The binder covered a patch of strands and adjoining loops on a type II toxin-antitoxin system PemK/MazF family toxin from Actinomycetes. This surface combined nonpolar side chains and exposed backbone with several arginines. All structures and binding effects described here were computed, and none was measured.

Target sequence: MIGGLHRGSVWVADFEPPIGRRPVVVLTRDAAIPVLTNVTVALITRSAVGSPAEVPLGAAEGLRQDCVANCDNIHTVAVRQLVSRVGELGPERLQRLAGAIRIALDV

Starting binder sequence: MEEDDIWDLEDLLNAKNLKQFMRRYRRTFGKMLKRAIDAGDEEEIGEVLYYMYKALKWFYENVLKPQQ

Folding the sequences together gives this model.
């Protein structure tokens, strides 16, 4: 089990080029992570359109630039594709993440 | 790979036309390839070259070809 892997943790994921290495935030609920080989993530991007499905992130989450978790851009990745841990969302950002997911998926 | 490279690569894939793509492509991969060469890191040089190939292929297939 990779240490520090939980919902709201921020990682660099190793996608196939040309996407390449991108920061992601783990969306998968903690209870499922130990029994899954894949997790669901939202891509973190510097470009943002101001959507309610975007959650602002930055230095507090381990990223050197202002960026967003884009819940309209969700991927399934293998746990082995998570190559380095960057940081994590605190409680306030986690609540915003949950809200952004509800908006993105209309649930 | 440097965090700034991540953001430069995002900008590259957001390019809207060939002129913009090639300017970002040259700048981004020029920096990455020079860094790998200066370090003498043959494995990293190979990885950057592969990335360059995949980025060009992606742009042709997903941006240029559909516009024909």

The 68-residue binder used its first and third helices to make contact. On helix 1, Trp7 lay against the target's Pro23, Thr45, Arg46, Gln65 and Cys67, while Glu10 hydrogen-bonded to Arg46 and Ser47. The binder's Glu3 and Asp4 formed salt bridges with the target's Arg64, and Asp11 formed one with Arg46. Binder residues Leu13, Tyr50, Tyr51, Lys54 and Trp58 gathered around the target loop running from Pro17 to Gly20. This design was the first baseline, and each variant was made from, and compared with, the baseline of the moment.

The Ile6Trp variant was predicted to bind much more strongly than the baseline. Ile6, on helix 1, had rested against the target's Arg22, whereas tryptophan lay against Val12 and Pro23. Its broad ring probably buried nonpolar strand surface that the shorter isoleucine had left uncovered. A hydrogen bond from the binder's Tyr50 to the target's Glu16 disappeared. This variant became the baseline.

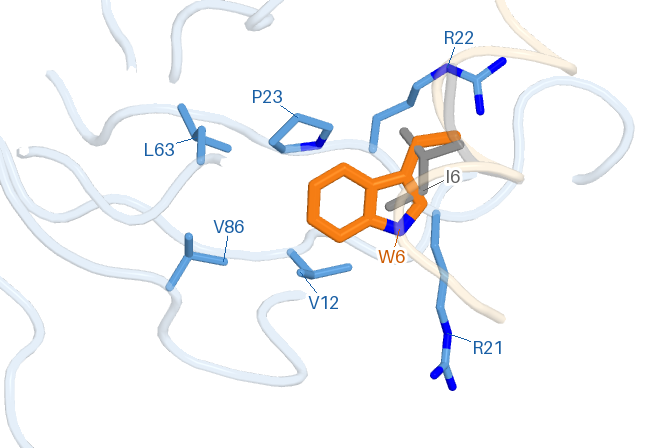
Ile6Trp near Val12, Arg22 and Pro23, with the old side chain in gray, the new one in orange and target residues in blue. These views use one predicted model apiece and draw its polar contacts as dashes; the discussion ignores those that don't recur across predictions.

After Glu3Gln, the computed affinity for the target was lower. Glutamine, near the start of helix 1, still touched the target's Arg64 and hydrogen-bonded to its backbone, and it added a bond to the backbone of Gly62. Being neutral, however, it could not retain the salt bridge with Arg64, which in this setting seemed to be worth more. Glu3 was kept.

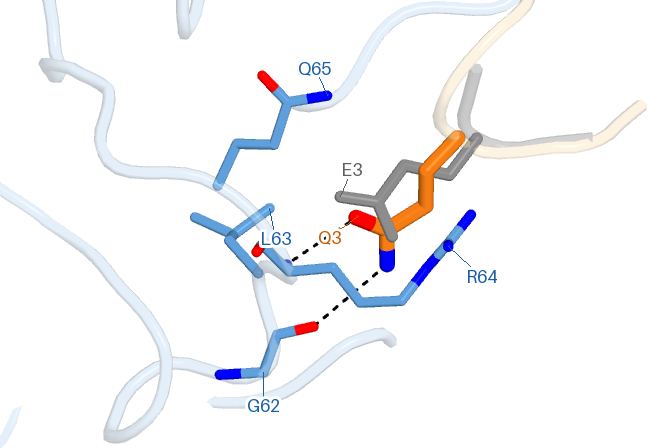
Glu3Gln beside the target's Gly62, Leu63, Arg64 and Gln65.

Predicted affinity for the Leu9Trp variant went down. Leu9 of helix 1 had only grazed the target's Pro18, Ile19 and Arg22. Tryptophan pressed against Pro18 and Ile19 and hydrogen-bonded to their backbone, and the binder gained bonds from Glu3 and Tyr50. However, its Leu13 lost contact with Ile19, and Tyr51 and Lys54 lost Pro18. The large ring may have displaced neighbors that already fitted the loop, and it was not retained.

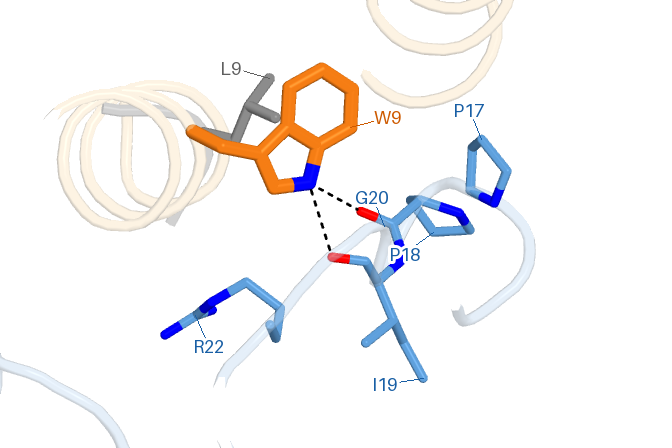
Leu9Trp against the target loop from Pro17 to Gly20, with Arg22 nearby.

Introducing Ala55Ser into the binder left its modelled affinity about the same. Both side chains at this helix 3 position only brushed the target's Pro18, so the added hydroxyl apparently had little to gain or disturb. The baseline was unchanged.

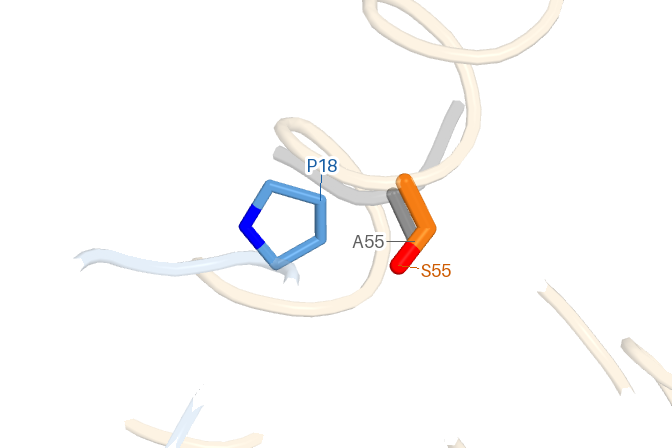
Ala55Ser near the target's Pro18.

Predicted binding with Leu9Phe+Glu10Asn+Lys54Val worsened greatly. No reliable bound arrangement emerged, so only the former contacts could guide an explanation. Glu10 had hydrogen-bonded to the target's Ser47 side chain and to the backbone of Arg46 and Ser47, which a shorter, neutral asparagine might not manage. Phenylalanine added bulk near Pro18, and valine lacked the reach of Lys54, which had lain along Pro17 and Pro18. All three changes were discarded.

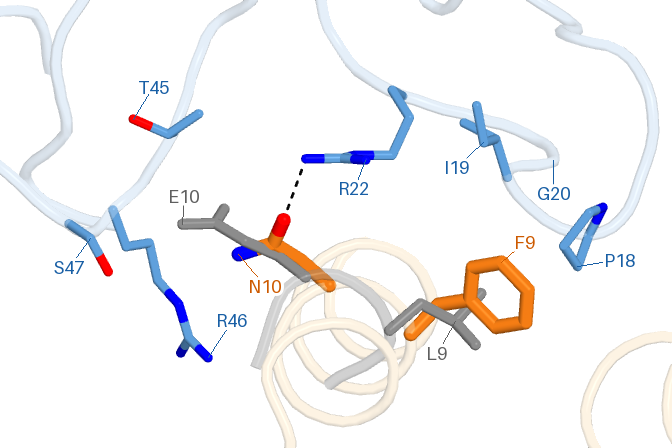
Glu10Asn and Leu9Phe with the target's Pro18, Ile19, Thr45, Arg46 and Ser47.

The Trp6Val+Tyr50Ser+Lys54Leu variant was expected to bind far more weakly than the baseline, and its position on the target was uncertain. Valine removed the ring that had covered the target's Val12 and Pro23, while the other changes altered two helix 3 side chains resting on Pro17. Lost nonpolar contact was a plausible cause, though it could not be assigned to one position. The baseline stood.

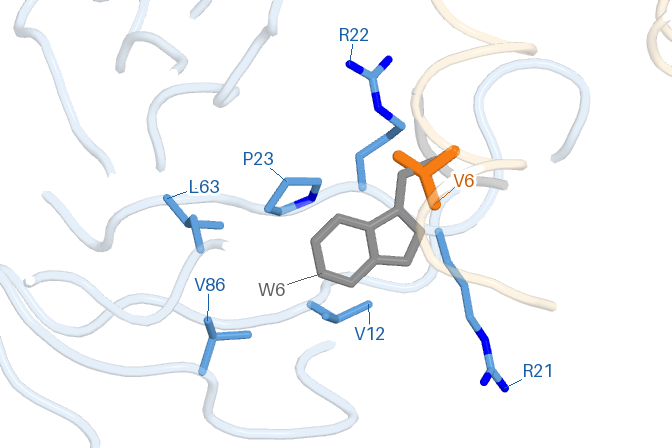
Trp6Val among the target's Val12, Arg22, Pro23, Leu63 and Val86.

After Glu3Pro+Glu10Lys+Lys54Arg, the predicted affinity was much lower, and the binder could not be placed with confidence. Proline gave up the charge that had paired with the target's Arg64. Lysine put a positive charge near Arg46 and could not accept hydrogen bonds as Glu10 had. Either might have outweighed the milder exchange at position 54, beside Pro17 and Pro18. None was adopted.

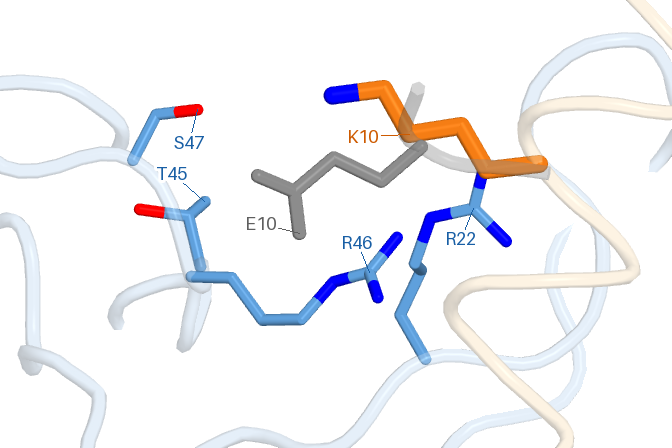
Glu10Lys near the target's Arg22, Thr45, Arg46 and Ser47.

Computed affinity for the Glu3Arg+Trp7Gln+Ala55Ser variant fell sharply, with no dependable model of the complex. Ala55Ser alone had made little difference, which directed suspicion to the other changes. Arginine set a like charge beside the target's Arg64, and glutamine replaced a ring that had spanned Pro23, Ile44, Thr45, Arg46, Gln65 and Cys67. The variant was set aside.

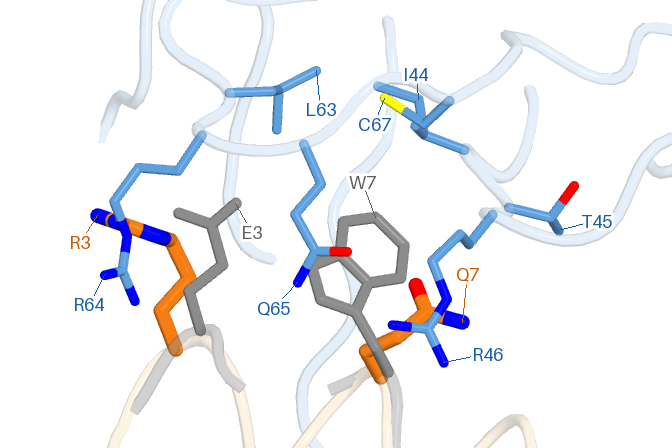
Trp7Gln and Glu3Arg, laid onto the earlier design's pose, near the target's Ile44, Thr45, Arg46, Arg64 and Cys67.

Introducing Trp6Leu+Leu9Phe+Glu10Lys greatly decreased the binder's predicted affinity and left its placement unresolved. Leucine offered less surface to the target's Val12 and Pro23, phenylalanine may have crowded Pro18 and Ile19, and lysine reversed the charge facing Arg46 and Ser47. These effects on helix 1 could not be separated, and the baseline remained.

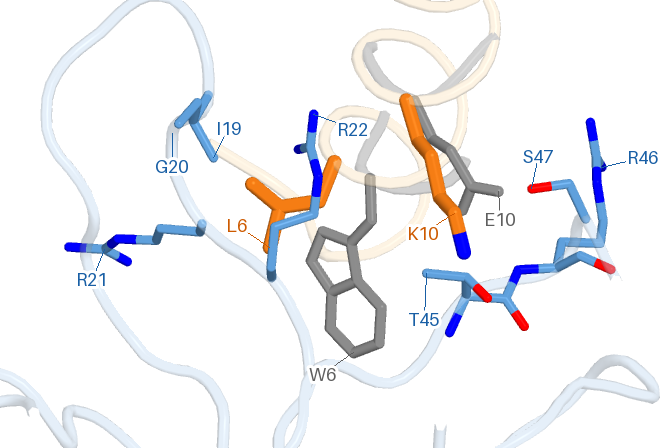
Trp6Leu and Glu10Lys, laid onto the earlier design's pose, near the target's Arg22, Thr45, Arg46 and Ser47.

Modelled binding with Glu10Asp+Asp11Lys+Tyr50Arg worsened. Asp10 kept hydrogen bonds to the target's Ser47 side chain and Arg46 backbone, added one to Thr45 and formed a salt bridge with Arg22. It lost the bond to the Ser47 backbone and no longer lay against Arg46. Lys11 gave up the salt bridge with Arg46 and scarcely reached Ser47, while Arg50 stayed on Pro17 and paired with the target's Glu16. The new charge pairs apparently did not make up for the looser hold around Arg46, and the changes were dropped.

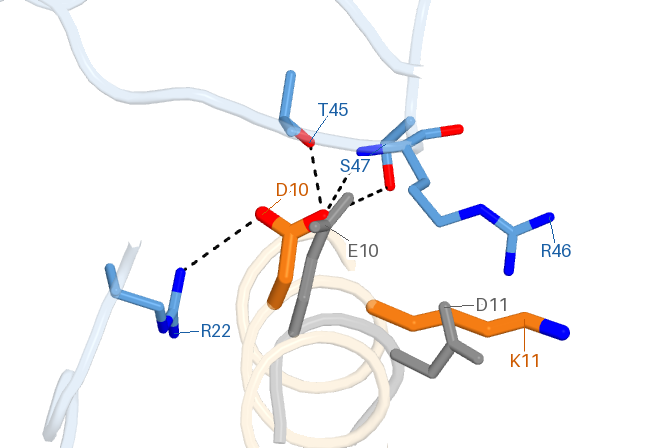
Glu10Asp and Asp11Lys beside the target's Arg22, Thr45, Arg46 and Ser47.

The Met1Asn+Glu3Gln+Ala55Ser variant was predicted to bind more strongly than the baseline. At the binder's amino terminus, Met1 had touched the target's Arg21, whereas asparagine lay against Arg64 and hydrogen-bonded to it. Gln3 again traded its salt bridge for a bond to the Gly62 backbone, and Ser55 still only brushed Pro18. Elsewhere, the binder's Trp6 reached Val86 and Tyr50 regained its bond to Glu16, although Lys54 left Pro18.

Tested singly, Glu3Gln had been unfavorable and Ala55Ser neutral. Asn1 may therefore have compensated at Arg64, but it was never tested alone. All three changes entered the baseline.

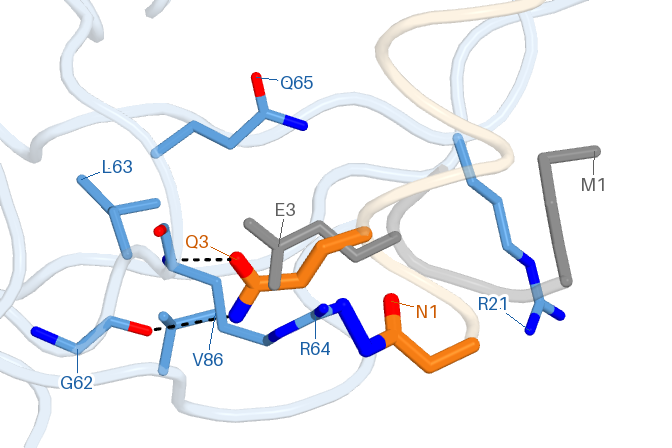
Glu3Gln and Met1Asn with the target's Arg21, Gly62, Arg64 and Val86.

After Lys65Arg, the computed affinity was essentially the same. Neither side chain, near the end of helix 3, made lasting contact with the target, and the positive charge was conserved. Lys65 was kept.

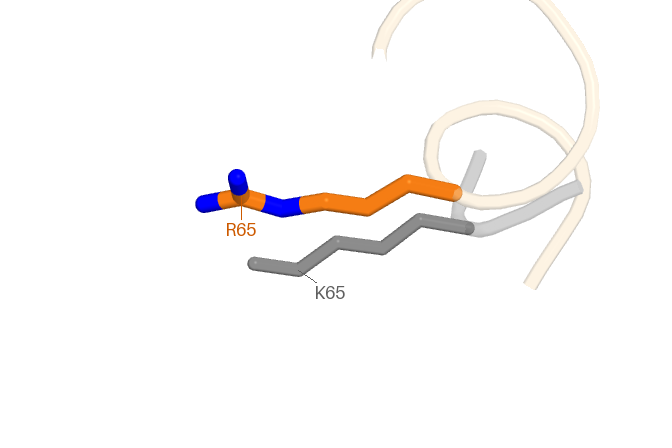
Lys65Arg, with no target residue close enough to be drawn.

Predicted affinity for the Gln3Tyr+Leu13Phe+Trp58Tyr variant dropped steeply, and no trustworthy complex was obtained. Tyrosine removed the amide that had bonded to the backbone of the target's Gly62 and Arg64. Phenylalanine enlarged the side chain against Pro18 and Ile19, while Tyr58 offered Pro18 a smaller ring. A poorer fit at either loop could have been responsible, and the baseline was retained.

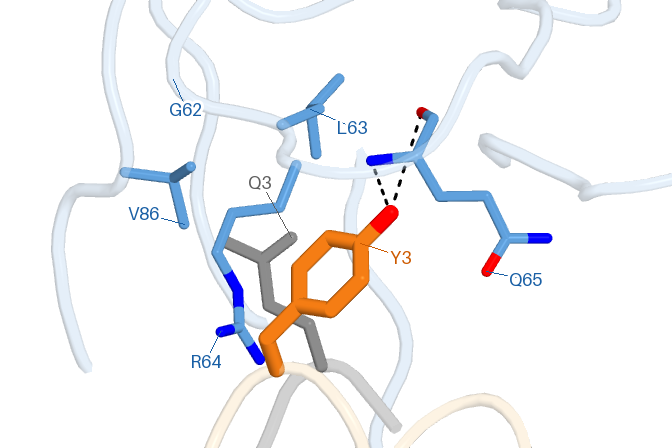
Gln3Tyr beside the target's Gly62, Leu63, Arg64 and Gln65.

Introducing Glu2Arg into the binder decreased its predicted affinity. Glu2, at the start of helix 1, had only grazed the target's Val12, and arginine found no steady partner. The bond from the binder's Tyr50 to Glu16 also vanished, but it had come and gone before without tracking the outcome. The contacts thus explained little, although added positive charge may have been unwelcome near the target's arginines. Glu2 stayed.

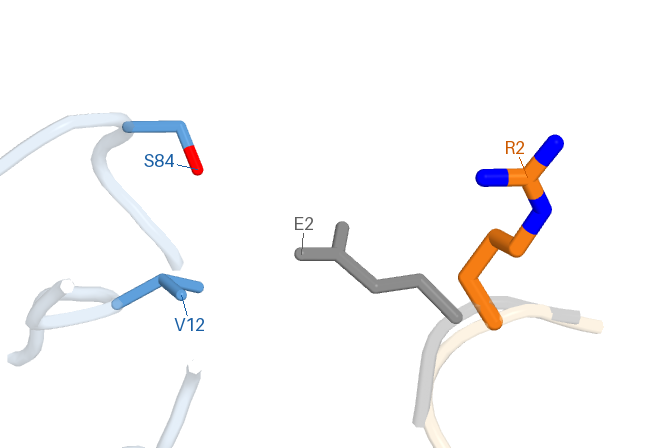
Glu2Arg near the target's Val12 and Ser84.

Computed binding with Glu2Ile+Glu10Trp+Trp58Val worsened markedly, leaving no credible bound position. Tryptophan put a bulky ring where Glu10 had accepted hydrogen bonds from the target's Arg46 and Ser47. Valine removed the ring resting on Pro18, and isoleucine removed a negative charge near Val12. Any of these might have contributed, and none was carried forward.

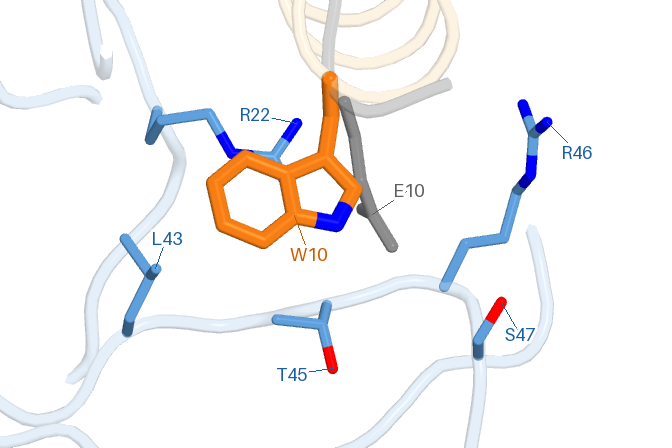
Glu10Trp near the target's Leu43, Thr45, Arg46 and Ser47.

The Gly30Lys+Met32Trp+Tyr50Met variant was expected to bind more strongly than the baseline. Positions 30 and 32, on helix 2, had no lasting contact with the target before or after. Met50 stayed against the target's Pro17 but gave up tyrosine's bond to Glu16, and the binder's Lys54 regained Pro18. Flexible methionine may have suited the proline loop, or replacing glycine may have steadied helix 2, but the contacts did not settle the cause. The three changes joined the baseline together.

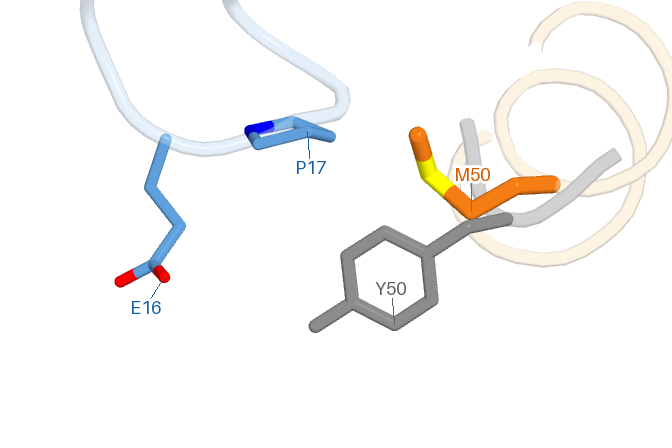
Tyr50Met beside the target's Glu16 and Pro17.

After Glu2Asp+Trp7Tyr+Tyr51Met, the predicted affinity was far lower. Tyr7 touched the target's Arg46 and Gln65 but lost tryptophan's contacts with Pro23, Ile44, Thr45 and Cys67. Met51 kept Pro17 and Pro18 but lost Gly20, and Asp2 had no steady partner. The binder's Leu13 and Met50 also came away from Ile19 and Pro17, respectively. New salt bridges from Asp4 to Arg64 and from Glu10 to Arg22 apparently could not offset so much lost packing, and the variant was rejected.

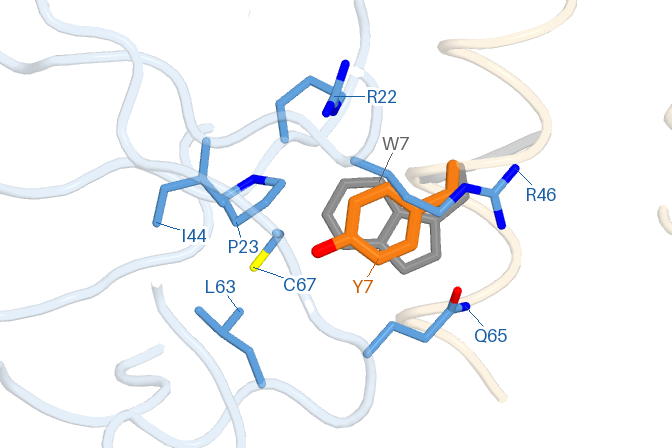
Trp7Tyr among the target's Pro23, Ile44, Arg46, Gln65 and Cys67.

The best design overall therefore carried Met1Asn+Glu3Gln+Ile6Trp+Gly30Lys+Met32Trp+Tyr50Met+Ala55Ser. It was predicted to bind far more strongly than the starting design, and its interface was modelled with confidence.

Final binder sequence: NEQDDWWDLEDLLNAKNLKQFMRRYRRTFKKWLKRAIDAGDEEEIGEVLMYMYKSLKWFYENVLKPQQ

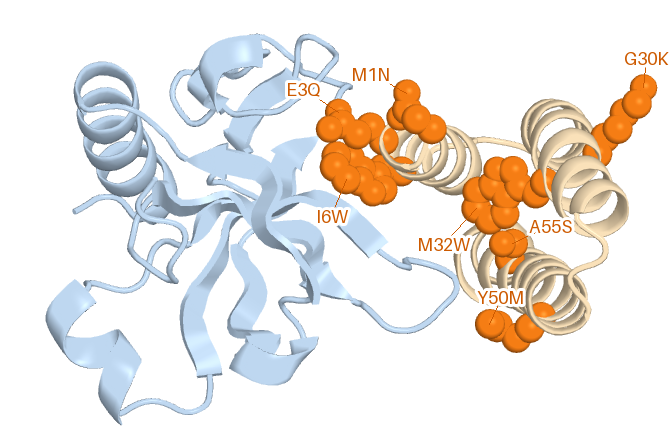
The final complex, with the target in pale blue, the binder in pale orange and side chains that differ from the start as orange spheres.

Taken together, the predictions favored two large aromatic side chains on helix 1. Trp6, the only change to improve predicted binding when tested alone, finally covered the target's Val12, Pro23, Leu63 and Val86, while Trp7 spanned Pro23, Ile44, Thr45, Arg46 and Cys67. They also favored acids on the binder facing Arg46 and Ser47, with Glu10 accepting hydrogen bonds and Asp11 forming a salt bridge. The target's Arg64 suited polar partners, either Glu3 or Gln3 in company with Asn1. Its loop from Pro17 to Gly20 suited the largely nonpolar cradle of Leu13, Met50, Tyr51, Lys54 and Trp58, while binder positions 55 and 65 tolerated conservative changes.

The predictions argued against shrinking either helix 1 tryptophan, giving up the glutamate at position 10, adding bulk at position 9, and placing positive charge near the target's arginines. Much of that evidence came from combined changes, so it was less certain for any one position. New hydrogen bonds and salt bridges were generally not favored when they came at the expense of existing packing.